# Antibody Fv mutants against a Geosporobacter HTH dtxR-type domain-containing protein

Target sequence: MTPDLESYLEEIYQMSLEKTTFTPREIGKRIQATPALLFRVLKRLHREGYIQYDRYGTIGLTNEGKSLGKLIIKRNSILQEFLFIINSGSDPSEEAVLLESHLKASTIYAIENLVEFFKQEKDIMERFIRYCEIQREKKEE

Starting Fv (heavy chain H: and light chain L:, each numbered sequentially): VH: EVQLQQSGAELVRPGASVKLSCTASGFTISNYIIHWVKQRPEQGLEWIGRIGPEKGDIRYAPKFQDKATITADTSSNTAYLQLSSLTSEDTAVYYCTRGLQSYGNALAYWGQGTTLTVSS VL: DIQMTQTTSSLSASLGDRVTISCRASQDVSFNANWYQQKPDGTVKLLIYYSYFLQSGVPSRFSGSGSGTDYSLTISNLEQEDIATYFCQQGFFPRLTFGGGTKLEIK

Structure prediction before any mutation:
């Protein structure tokens, strides 16, 4: 799955939390796609088993699509938190998508453990963030 | 000092277009996420969209996809919000904001706002 | 999109009071909640980011807390300059959303 296709499935998963089925037009507005791009995205998601059509052309996620969408969101959240904690200086929402698609599952799981440790040890997290800010200030001098 | 200076108030007719500007000082606009936010009279804040650093990747809220066009000009250090096919629903104050460097979705610096009035 | 709900639209309190403003997200935003102050003149400031970090230059009487879907902003020892409207905002997804705001007035 390419990073772009994963982000589109993530958007469709978010839509599925609000309602069960949606039209191609609704998806197109949500992902800000041209009709040509929308067609290619939906065709590929359908071919890979993540979406299904009813008789009237409305679209729903398959069980596989829901499971993958949920996993992508969870991993994206973990990676955004990681990027915030390490003070990466990048757009966390963009970089998290790229990281998710290029990292092994075992590495993302290790990062999850680190993020969850900091969330349980907030004093340590604050000290680490402060340390990173100081290091950034030194480098910019 | 980080500052965002927005263009002055606009009075326009329905059906017209308008282009609002946001000029940055104290930082290079292409190094940060710039967001645009709408606030109708006596209502809350609505996120319109953003333009990302370097590549200029643009995202819009679905409500504004067919209404708004966000651009930036690195040479003038200025971001722009263009609104088309204006109606009375577009009467609002429009803010540009800069994200916090370490968390681009926290809106750390705000312009003073531009008041747009759409009236016949 | 994630809805951010501030059920209290208006709040009155006395100088020196401890005031808590609540915000509920329609789904888990994993501490990615931010708080803003808008003064009557329209000036907007970031107060709290990532649920509990204090933005530079913001008085320490402001604090944030919460997790999952429930977040709050607390102002200890309320001052006259705190007359404002307070907004929560989720930063978890790229399409940012704001709460409806809580207008704080001093008796």
């Amino acid at each position: 799955m390419t990073p772009d296709l994963e982000s589109y499935l993530e958007e469709i998963y978010q839509m599925s939390l609000e309602k069960t089925t949606f039209t191609p037009r609704e998806i197109g507005k949500r992902i800000q796609a041209t009709p040509a791009l929308l067609f290619r995205v939906l065709k590929r998601l359908h071919r890979e088993g993540y979406i299904q059509y009813d008789r009237y052309g409305t679209i729903g996620l398959t069980n596989e699509g829901k499971s993958l969408g949920k996993l992508i969101i969870k991993r994206n959240s973990i990676l955004q938190e990681f990027l915030f904690i390490i003070n990466s200086g990048s757009d966390p929402s963009e970089e998290a998508v790229l990281l998710e698609s290029h990292l092994k599952a075992s590495t993302i799981y290790a990062i999850e453990n680190l993020v969850e440790f900091f969330k349980q040890e907030k004093d340590i997290m604050e000290r680490f963030i402060r340390y990173c800010e100081i290091q950034r200030e030194k480098k910019e001098e | 000092e980080v500052q965002l200076q927005q263009s002055g108030a606009e009075l326009v007719r329905p059906g017209a277009s308008v282009k609002l500007s946001c000029t940055a000082s104290g930082f290079t606009i292409s190094n940060y996420i710039i967001h645009w936010v709408k606030q109708r009279p006596e209502q809350g804040l609505e996120w319109i969209g953003r333009i990302g650093p370097e590549k200029g990747d643009i995202r819009y809220a679905p409500k504004f996809q067919d209404k708004a066009t966000i651009t930036a000009d690195t040479s003038s250090n200025t971001a722009y919000l263009q609104l088309s096919s204006l109606t009375s629903e577009d009467t609002a104050v429009y803010y540009c904001t800069r994200g916090l460097q370490s968390y681009g979705n926290a809106l750390a610096y705000w312009g003073q706002g531009t008041t747009l009035t759409v009236s016949s | 999109d994630i809805q951010m709900t501030q059920t209290t639209s208006s709040l009155s309190a006395s100088l020196g009071d401890r005031v808590t403003i609540s915000c509920r997200a329609s789904q888990d935003v994993s501490f990615n909640a931010n708080w803003y102050q808008q003064k009557p003149d329209g000036t907007v400031k970031l107060l709290i980011y990532y649920s509990y970090f204090l933005q530079s230059g913001v008085p320490s009487r402001f604090s944030g807390s919460g997790s999952g879907t429930d977040y709050s902003l607390t102002i200890s020892n309320l001052e006259q300059e705190d007359i404002a409207t307070y907004f929560c905002q989720q930063g978890f997804f790229p399409r940012l959303t704001f709460g409806g705001g809580t207008k704080l007035e001093i008796k």

All structures and binding effects described here are computed, and however plausible, none has been measured.

## H:G104K + L:F93R

In the starting Fv, H:G104 in CDR-H3 has no stable target contact, and L:F93 in CDR-L3 rests against target I73. Predicted affinity rises, and the mutant becomes the parent sequence.

The pose shifts. H:K104 forms a salt bridge with target E94 and a backbone hydrogen bond to D91, while L:R93 pairs with target E10 and E11 and lies against Q14. Both positive charges probably suit their acidic surroundings, although this mutant cannot separate their contributions.

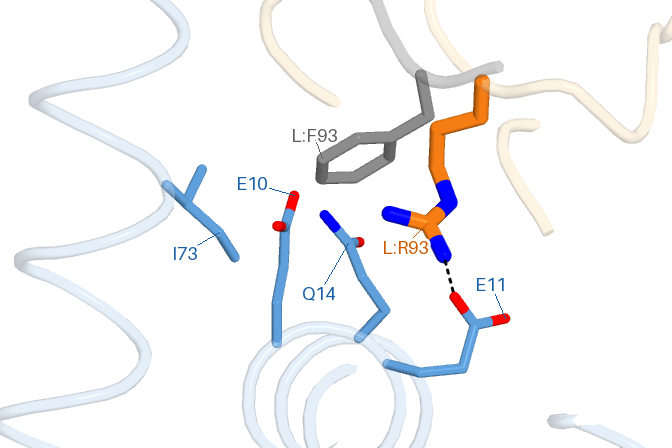
L:F93R near target E10, E11, Q14 and I73, with the old side chain gray, the new one orange and target residues blue. Dashes in these pictures mark polar contacts in a single prediction; the description keeps to bonds found in a majority of the models.

## H:S102R + L:F92M

H:S102 in CDR-H3 hydrogen-bonds to the backbone of target G89 and D91, and L:F92 in CDR-L3 contacts target Q80. The pair is predicted to be helpful and is carried forward.

H:R102 keeps the G89 bond and lies along target G89 and S90, despite the like charge of R136 nearby. L:M92 still meets Q80. Broader contact with the loop may explain the gain, but neither mutation is tested alone.

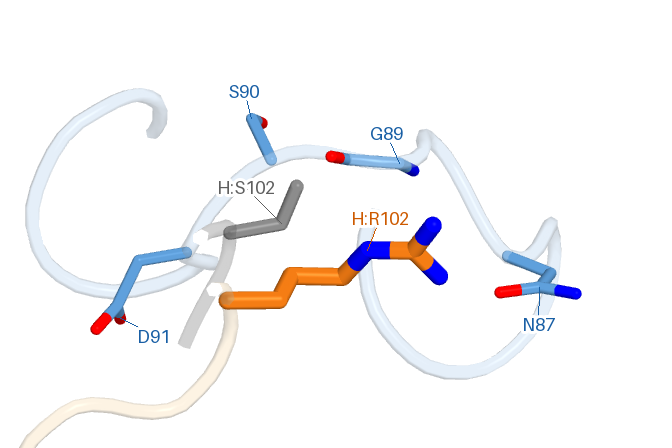
H:S102R beside target N87, G89, S90 and D91.

## H:R102L + L:F31N

H:R102 holds the target's G89–S90 loop, while L:F31 in CDR-L1 sits against helical residues E81, F84 and M125. Predicted affinity falls sharply, and the parent sequence stays.

No reliable pose emerges. Leucine cannot hydrogen-bond through its side chain, and asparagine offers far less nonpolar surface than phenylalanine, so either could be responsible.

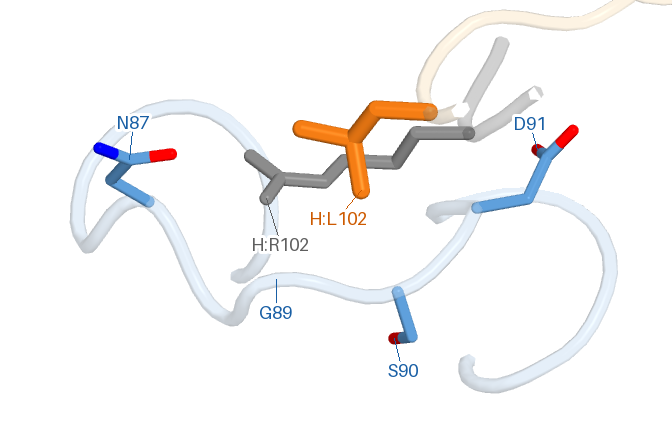
H:R102L superposed on the parent pose, with target N87, G89, S90 and D91.

## H:R102T + L:F31N

The same loop and helix contacts are altered, now with a small polar residue at H:102. This combination is predicted to be very harmful and is dropped.

The binder again cannot be placed with confidence. Threonine fares no better than leucine, which casts suspicion on the shared L:F31N without clearing either arginine replacement.

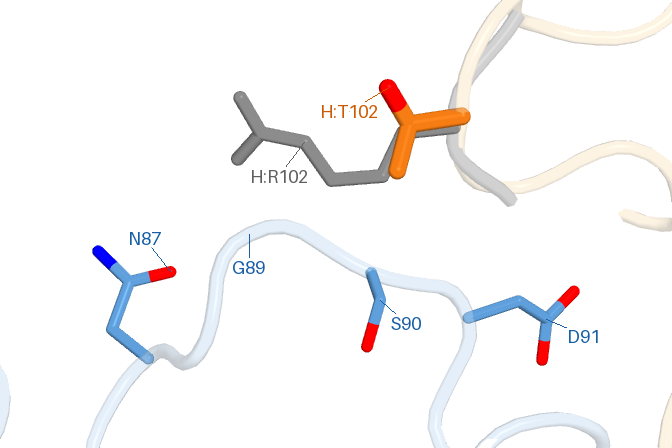
H:R102T superposed on the parent pose, with target N87, G89, S90 and D91.

## L:S30D + L:F31D

In CDR-L1, L:S30 hydrogen-bonds to target S77 and touches E81, next to the L:F31 ring. With aspartate at both positions, predicted affinity drops steeply, so the parent sequence is retained.

The model settles on no dependable pose. Besides removing the ring, the mutations put negative charges near target E81, where repulsion is likely.

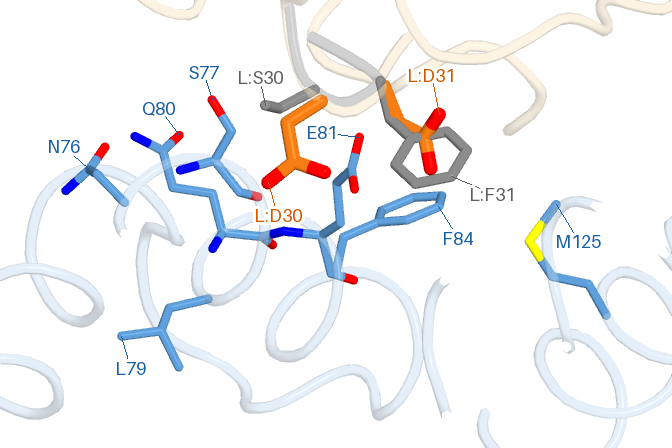
L:S30D + L:F31D superposed on the parent pose, with target S77, Q80, E81, F84 and M125.

## L:F31S

Only L:F31, which covers target E81, F84 and M125, is replaced. The mutation is predicted to be severely harmful and is not kept.

Losing this ring is enough to leave the pose uncertain. The parent apparently depends on a large nonpolar group over that patch, which could also account for the preceding L:31 results.

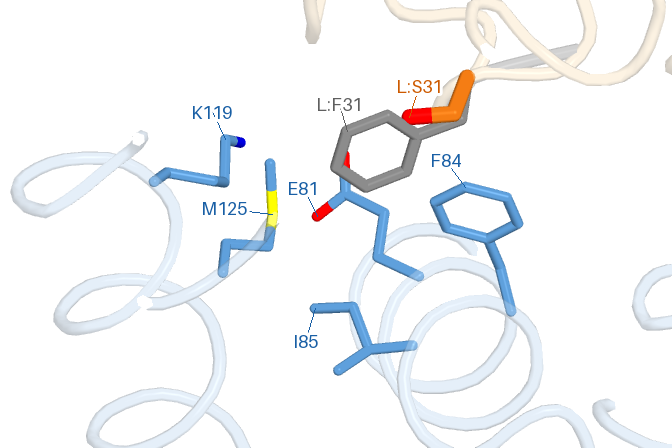
L:F31S superposed on the parent pose, with target E81, F84, I85, K119 and M125.

## L:R93F

This reversion replaces an arginine that pairs with target E10 and contacts Q14. Predicted affinity falls, and L:R93 stays.

L:F93 only grazes E10 and Q14, and a new salt bridge from L:R95 to target E11 does not make up the difference. The isolated change supports the arginine, probably because this polar, acidic surface suits a positive charge better than a ring.

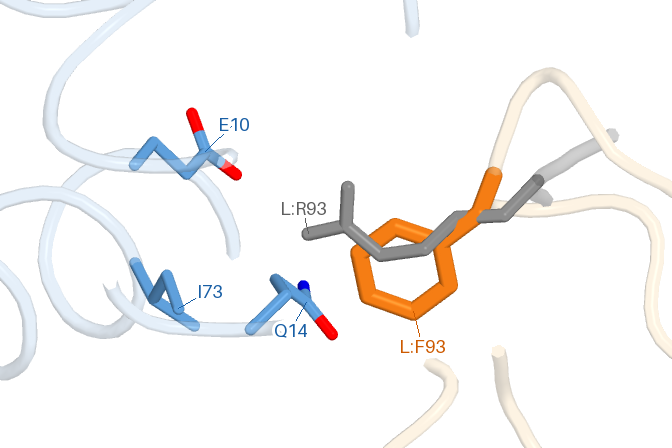
L:R93F near target E10, Q14 and I73.

## L:S30K + L:Y50V

L:S30 meets target S77 and E81, and L:Y50 in CDR-L2 leans against target F84 and P92. A large fall in predicted affinity leaves the parent sequence unchanged.

No trustworthy pose is obtained. Lysine might complement E81 but could crowd the helix, while valine removes aromatic surface from F84; the effects cannot be separated.

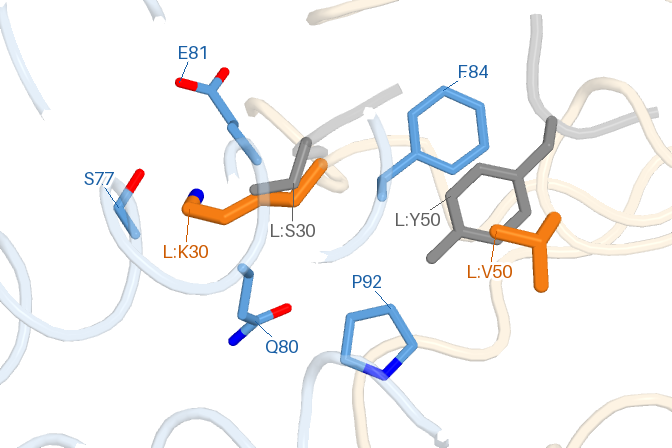
L:S30K + L:Y50V with target S77, Q80, E81, F84 and P92.

## L:P94K

L:P94 in CDR-L3 makes no persistent contact with the target. Lysine here is predicted to be helpful, and the mutant becomes the parent sequence.

L:K94 hydrogen-bonds to target S7. Its neighbors also engage: L:M92 forms a backbone hydrogen bond to Q80, L:R93 bonds to N76, and L:R95 pairs with E11. Removing proline may free the loop to fit better, so the benefit need not come from lysine's own contact.

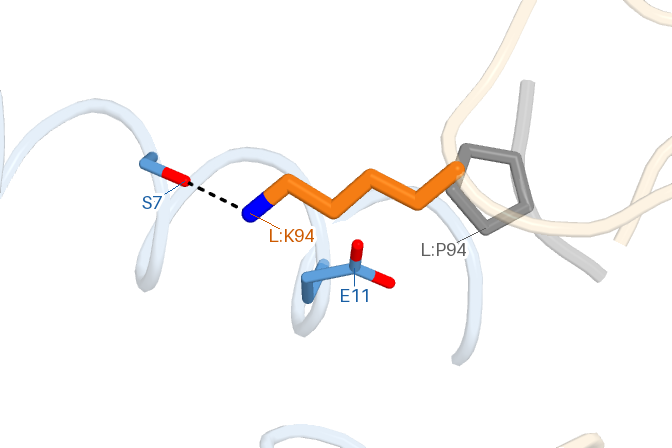
L:P94K near target S7 and E11, with the earlier binder superposed on the new pose.

## H:I33Y + L:F53L

H:I33 in CDR-H1 has no lasting target contact, whereas L:F53 in CDR-L2 touches target F84 and I129. Together the mutations are predicted to be strongly harmful, and both are discarded.

The pose moves. H:Y33 hydrogen-bonds to target D91, and L:L53 meets E126 and I129 but not F84. H:D57 ends up near the like charges of target D91 and E94, and H:D66 loses its salt bridge to K29. These costs may outweigh the new contacts.

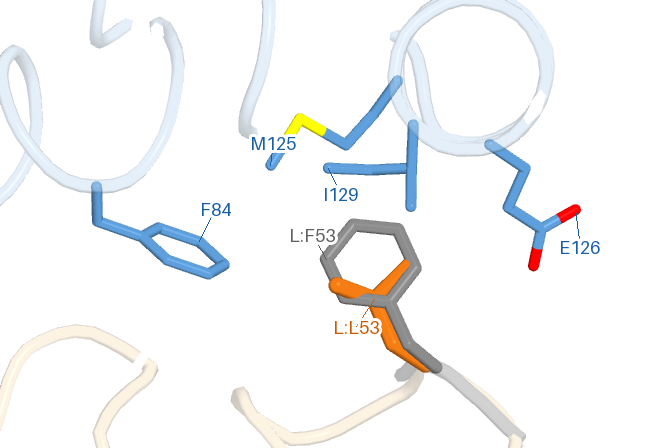
L:F53L with target F84, M125, E126 and I129, the earlier binder superposed on the new pose.

## L:Y52F + L:L96W

L:Y52 in CDR-L2 contacts target F84, while L:L96 in CDR-L3 does not steadily engage the target. Predicted affinity falls, so neither is adopted.

L:F52 lies against target E126 instead, and L:W96 finds no partner. The hydrogen bonds from L:M92 to Q80 and L:R93 to N76 disappear. The bulky tryptophan may disturb CDR-L3, though that is not tested alone.

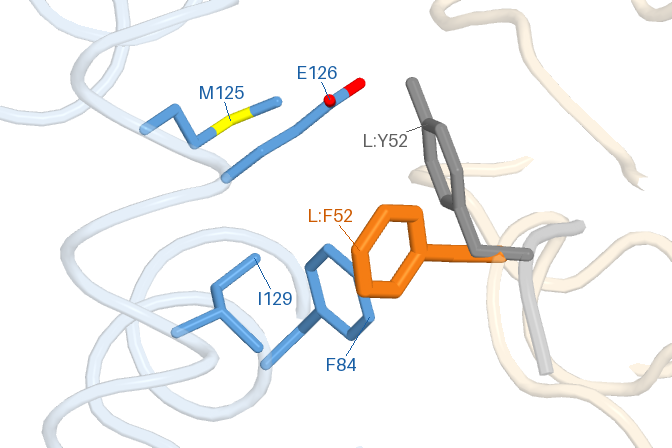
L:Y52F near target F84, M125, E126 and I129.

## L:F31S + L:N32F

L:F31 covers target E81, F84 and M125, and its CDR-L1 neighbor L:N32 just brushes target S93. Predicted affinity rises, making this mutant the parent sequence.

In a shifted pose, L:F32 lies against target Q80, E81 and F84, while L:S31 makes only a glancing contact with K119. H:R50 and H:R59 gain salt bridges to target D91. Since L:F31S alone was predicted to be very harmful in an earlier parent, the new ring probably takes over the old one's role. The patch seems to need an aromatic group that either position can supply.

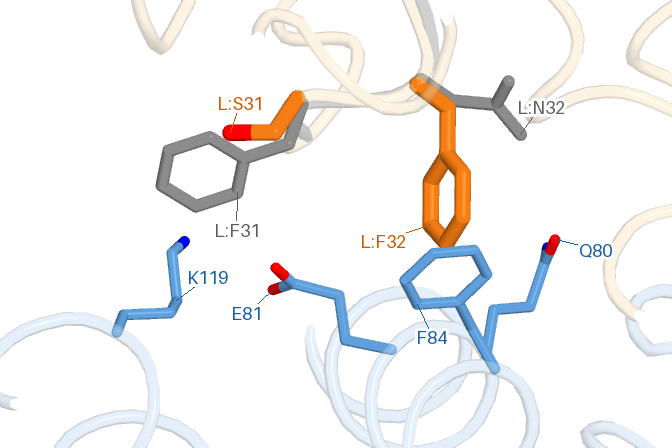
L:F31S + L:N32F with target Q80, E81, F84 and K119, the earlier binder superposed on the new pose.

## H:R59Y + L:Y50I

H:R59 in CDR-H2 forms salt bridges with target D91 and E94. L:Y50 now hydrogen-bonds to target E81 and also contacts F84 and M125. The pair is predicted to be harmful and is set aside.

H:Y59 offers only a hydrogen bond to E94, L:I50 keeps only F84, and L:F32 loses its F84 contact. Both weaker charge pairing and thinner coverage of the helices may contribute.

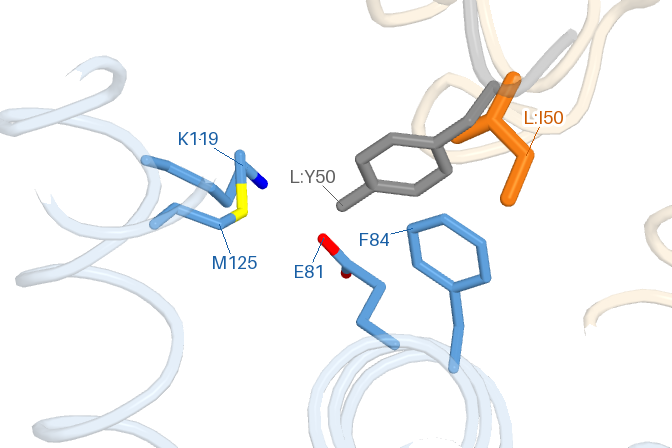
L:Y50I near target E81, F84, K119 and M125.

## H:Y103S + L:Y52F

H:Y103 in CDR-H3 touches target F84 and P92, and L:Y52 now rests against target K122. These mutations are predicted to be harmless but bring no clear gain, so the parent sequence stays.

H:S103 still reaches F84, and L:F52 contacts K122 and M125. Neither tyrosine appears essential in this pose, although a small loss and gain could cancel.

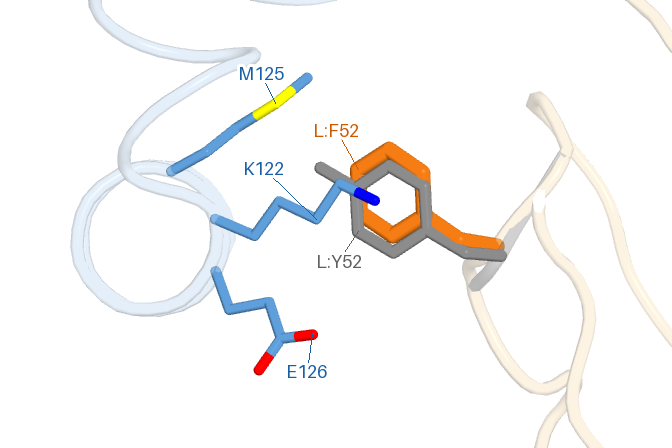
L:Y52F near target K122, M125 and E126.

## H:K104D + L:K94N

H:K104 now hydrogen-bonds to the backbone of target G89, while L:K94 only skims target S7, E11 and S93. Predicted affinity falls, and both lysines are retained.

H:D104 has no stable contact, L:N94 merely grazes S93, and H:R102 loses its hold on target F84. Aspartate may be unwelcome near the acidic D91 and E94, though the accompanying mutation prevents firm attribution.

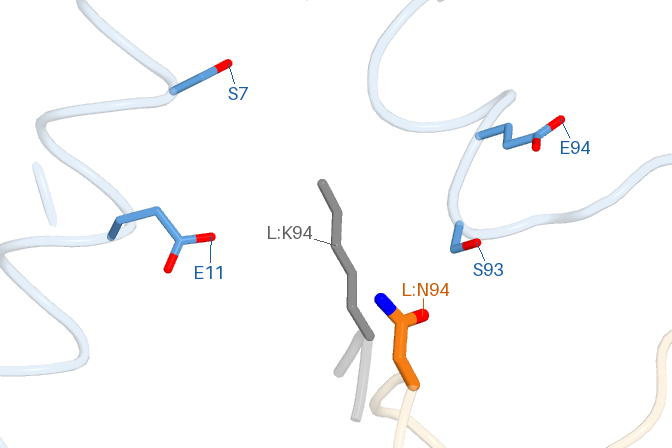
L:K94N near target S7, E11, S93 and E94.

## Final design and target preferences

The best design arises from the L:F31S + L:N32F mutant and also carries H:S102R, H:G104K, L:F92M, L:F93R and L:P94K. Its modelled interface is confident, and its predicted affinity is far above that of the starting Fv.

Final sequence: VH: EVQLQQSGAELVRPGASVKLSCTASGFTISNYIIHWVKQRPEQGLEWIGRIGPEKGDIRYAPKFQDKATITADTSSNTAYLQLSSLTSEDTAVYYCTRGLQRYKNALAYWGQGTTLTVSS VL: DIQMTQTTSSLSASLGDRVTISCRASQDVSSFANWYQQKPDGTVKLLIYYSYFLQSGVPSRFSGSGSGTDYSLTISNLEQEDIATYFCQQGMRKRLTFGGGTKLEIK

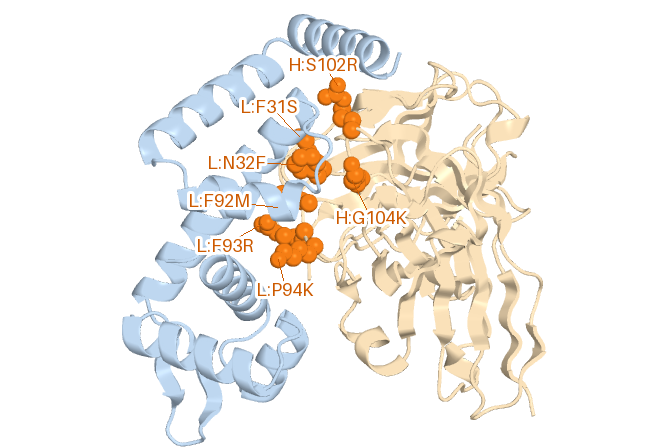
The whole final complex, with the target pale blue, the binder pale orange and side chains that differ from the start as orange spheres.

The predictions favor aromatic coverage of the target surface around E81, F84 and M125. A CDR-L1 phenylalanine, finally at L:32, has the strongest support, with L:Y50 alongside and L:F53 extending to I129.

Around this patch, they favor positive side chains. L:R93, supported by its reversion, pairs with target E10, and L:R95 with E11. H:R50 and H:R59 meet target D91, with H:R59 also reaching E94. H:R102 ends up bonding to the backbone of target F84 and I85 and pairing with E133, while H:K104 holds G89, although neither is tested alone. Lysine is preferred to proline at L:94, despite little direct contact in the final pose. H:103 and L:52 appear more tolerant.

The models argue most clearly against removing the CDR-L1 ring without replacing it. Evidence from paired mutations also discourages aspartate near target E81 or the D91–E94 region, smaller aliphatic residues at L:50 or L:53, and added bulk at H:33 or L:96.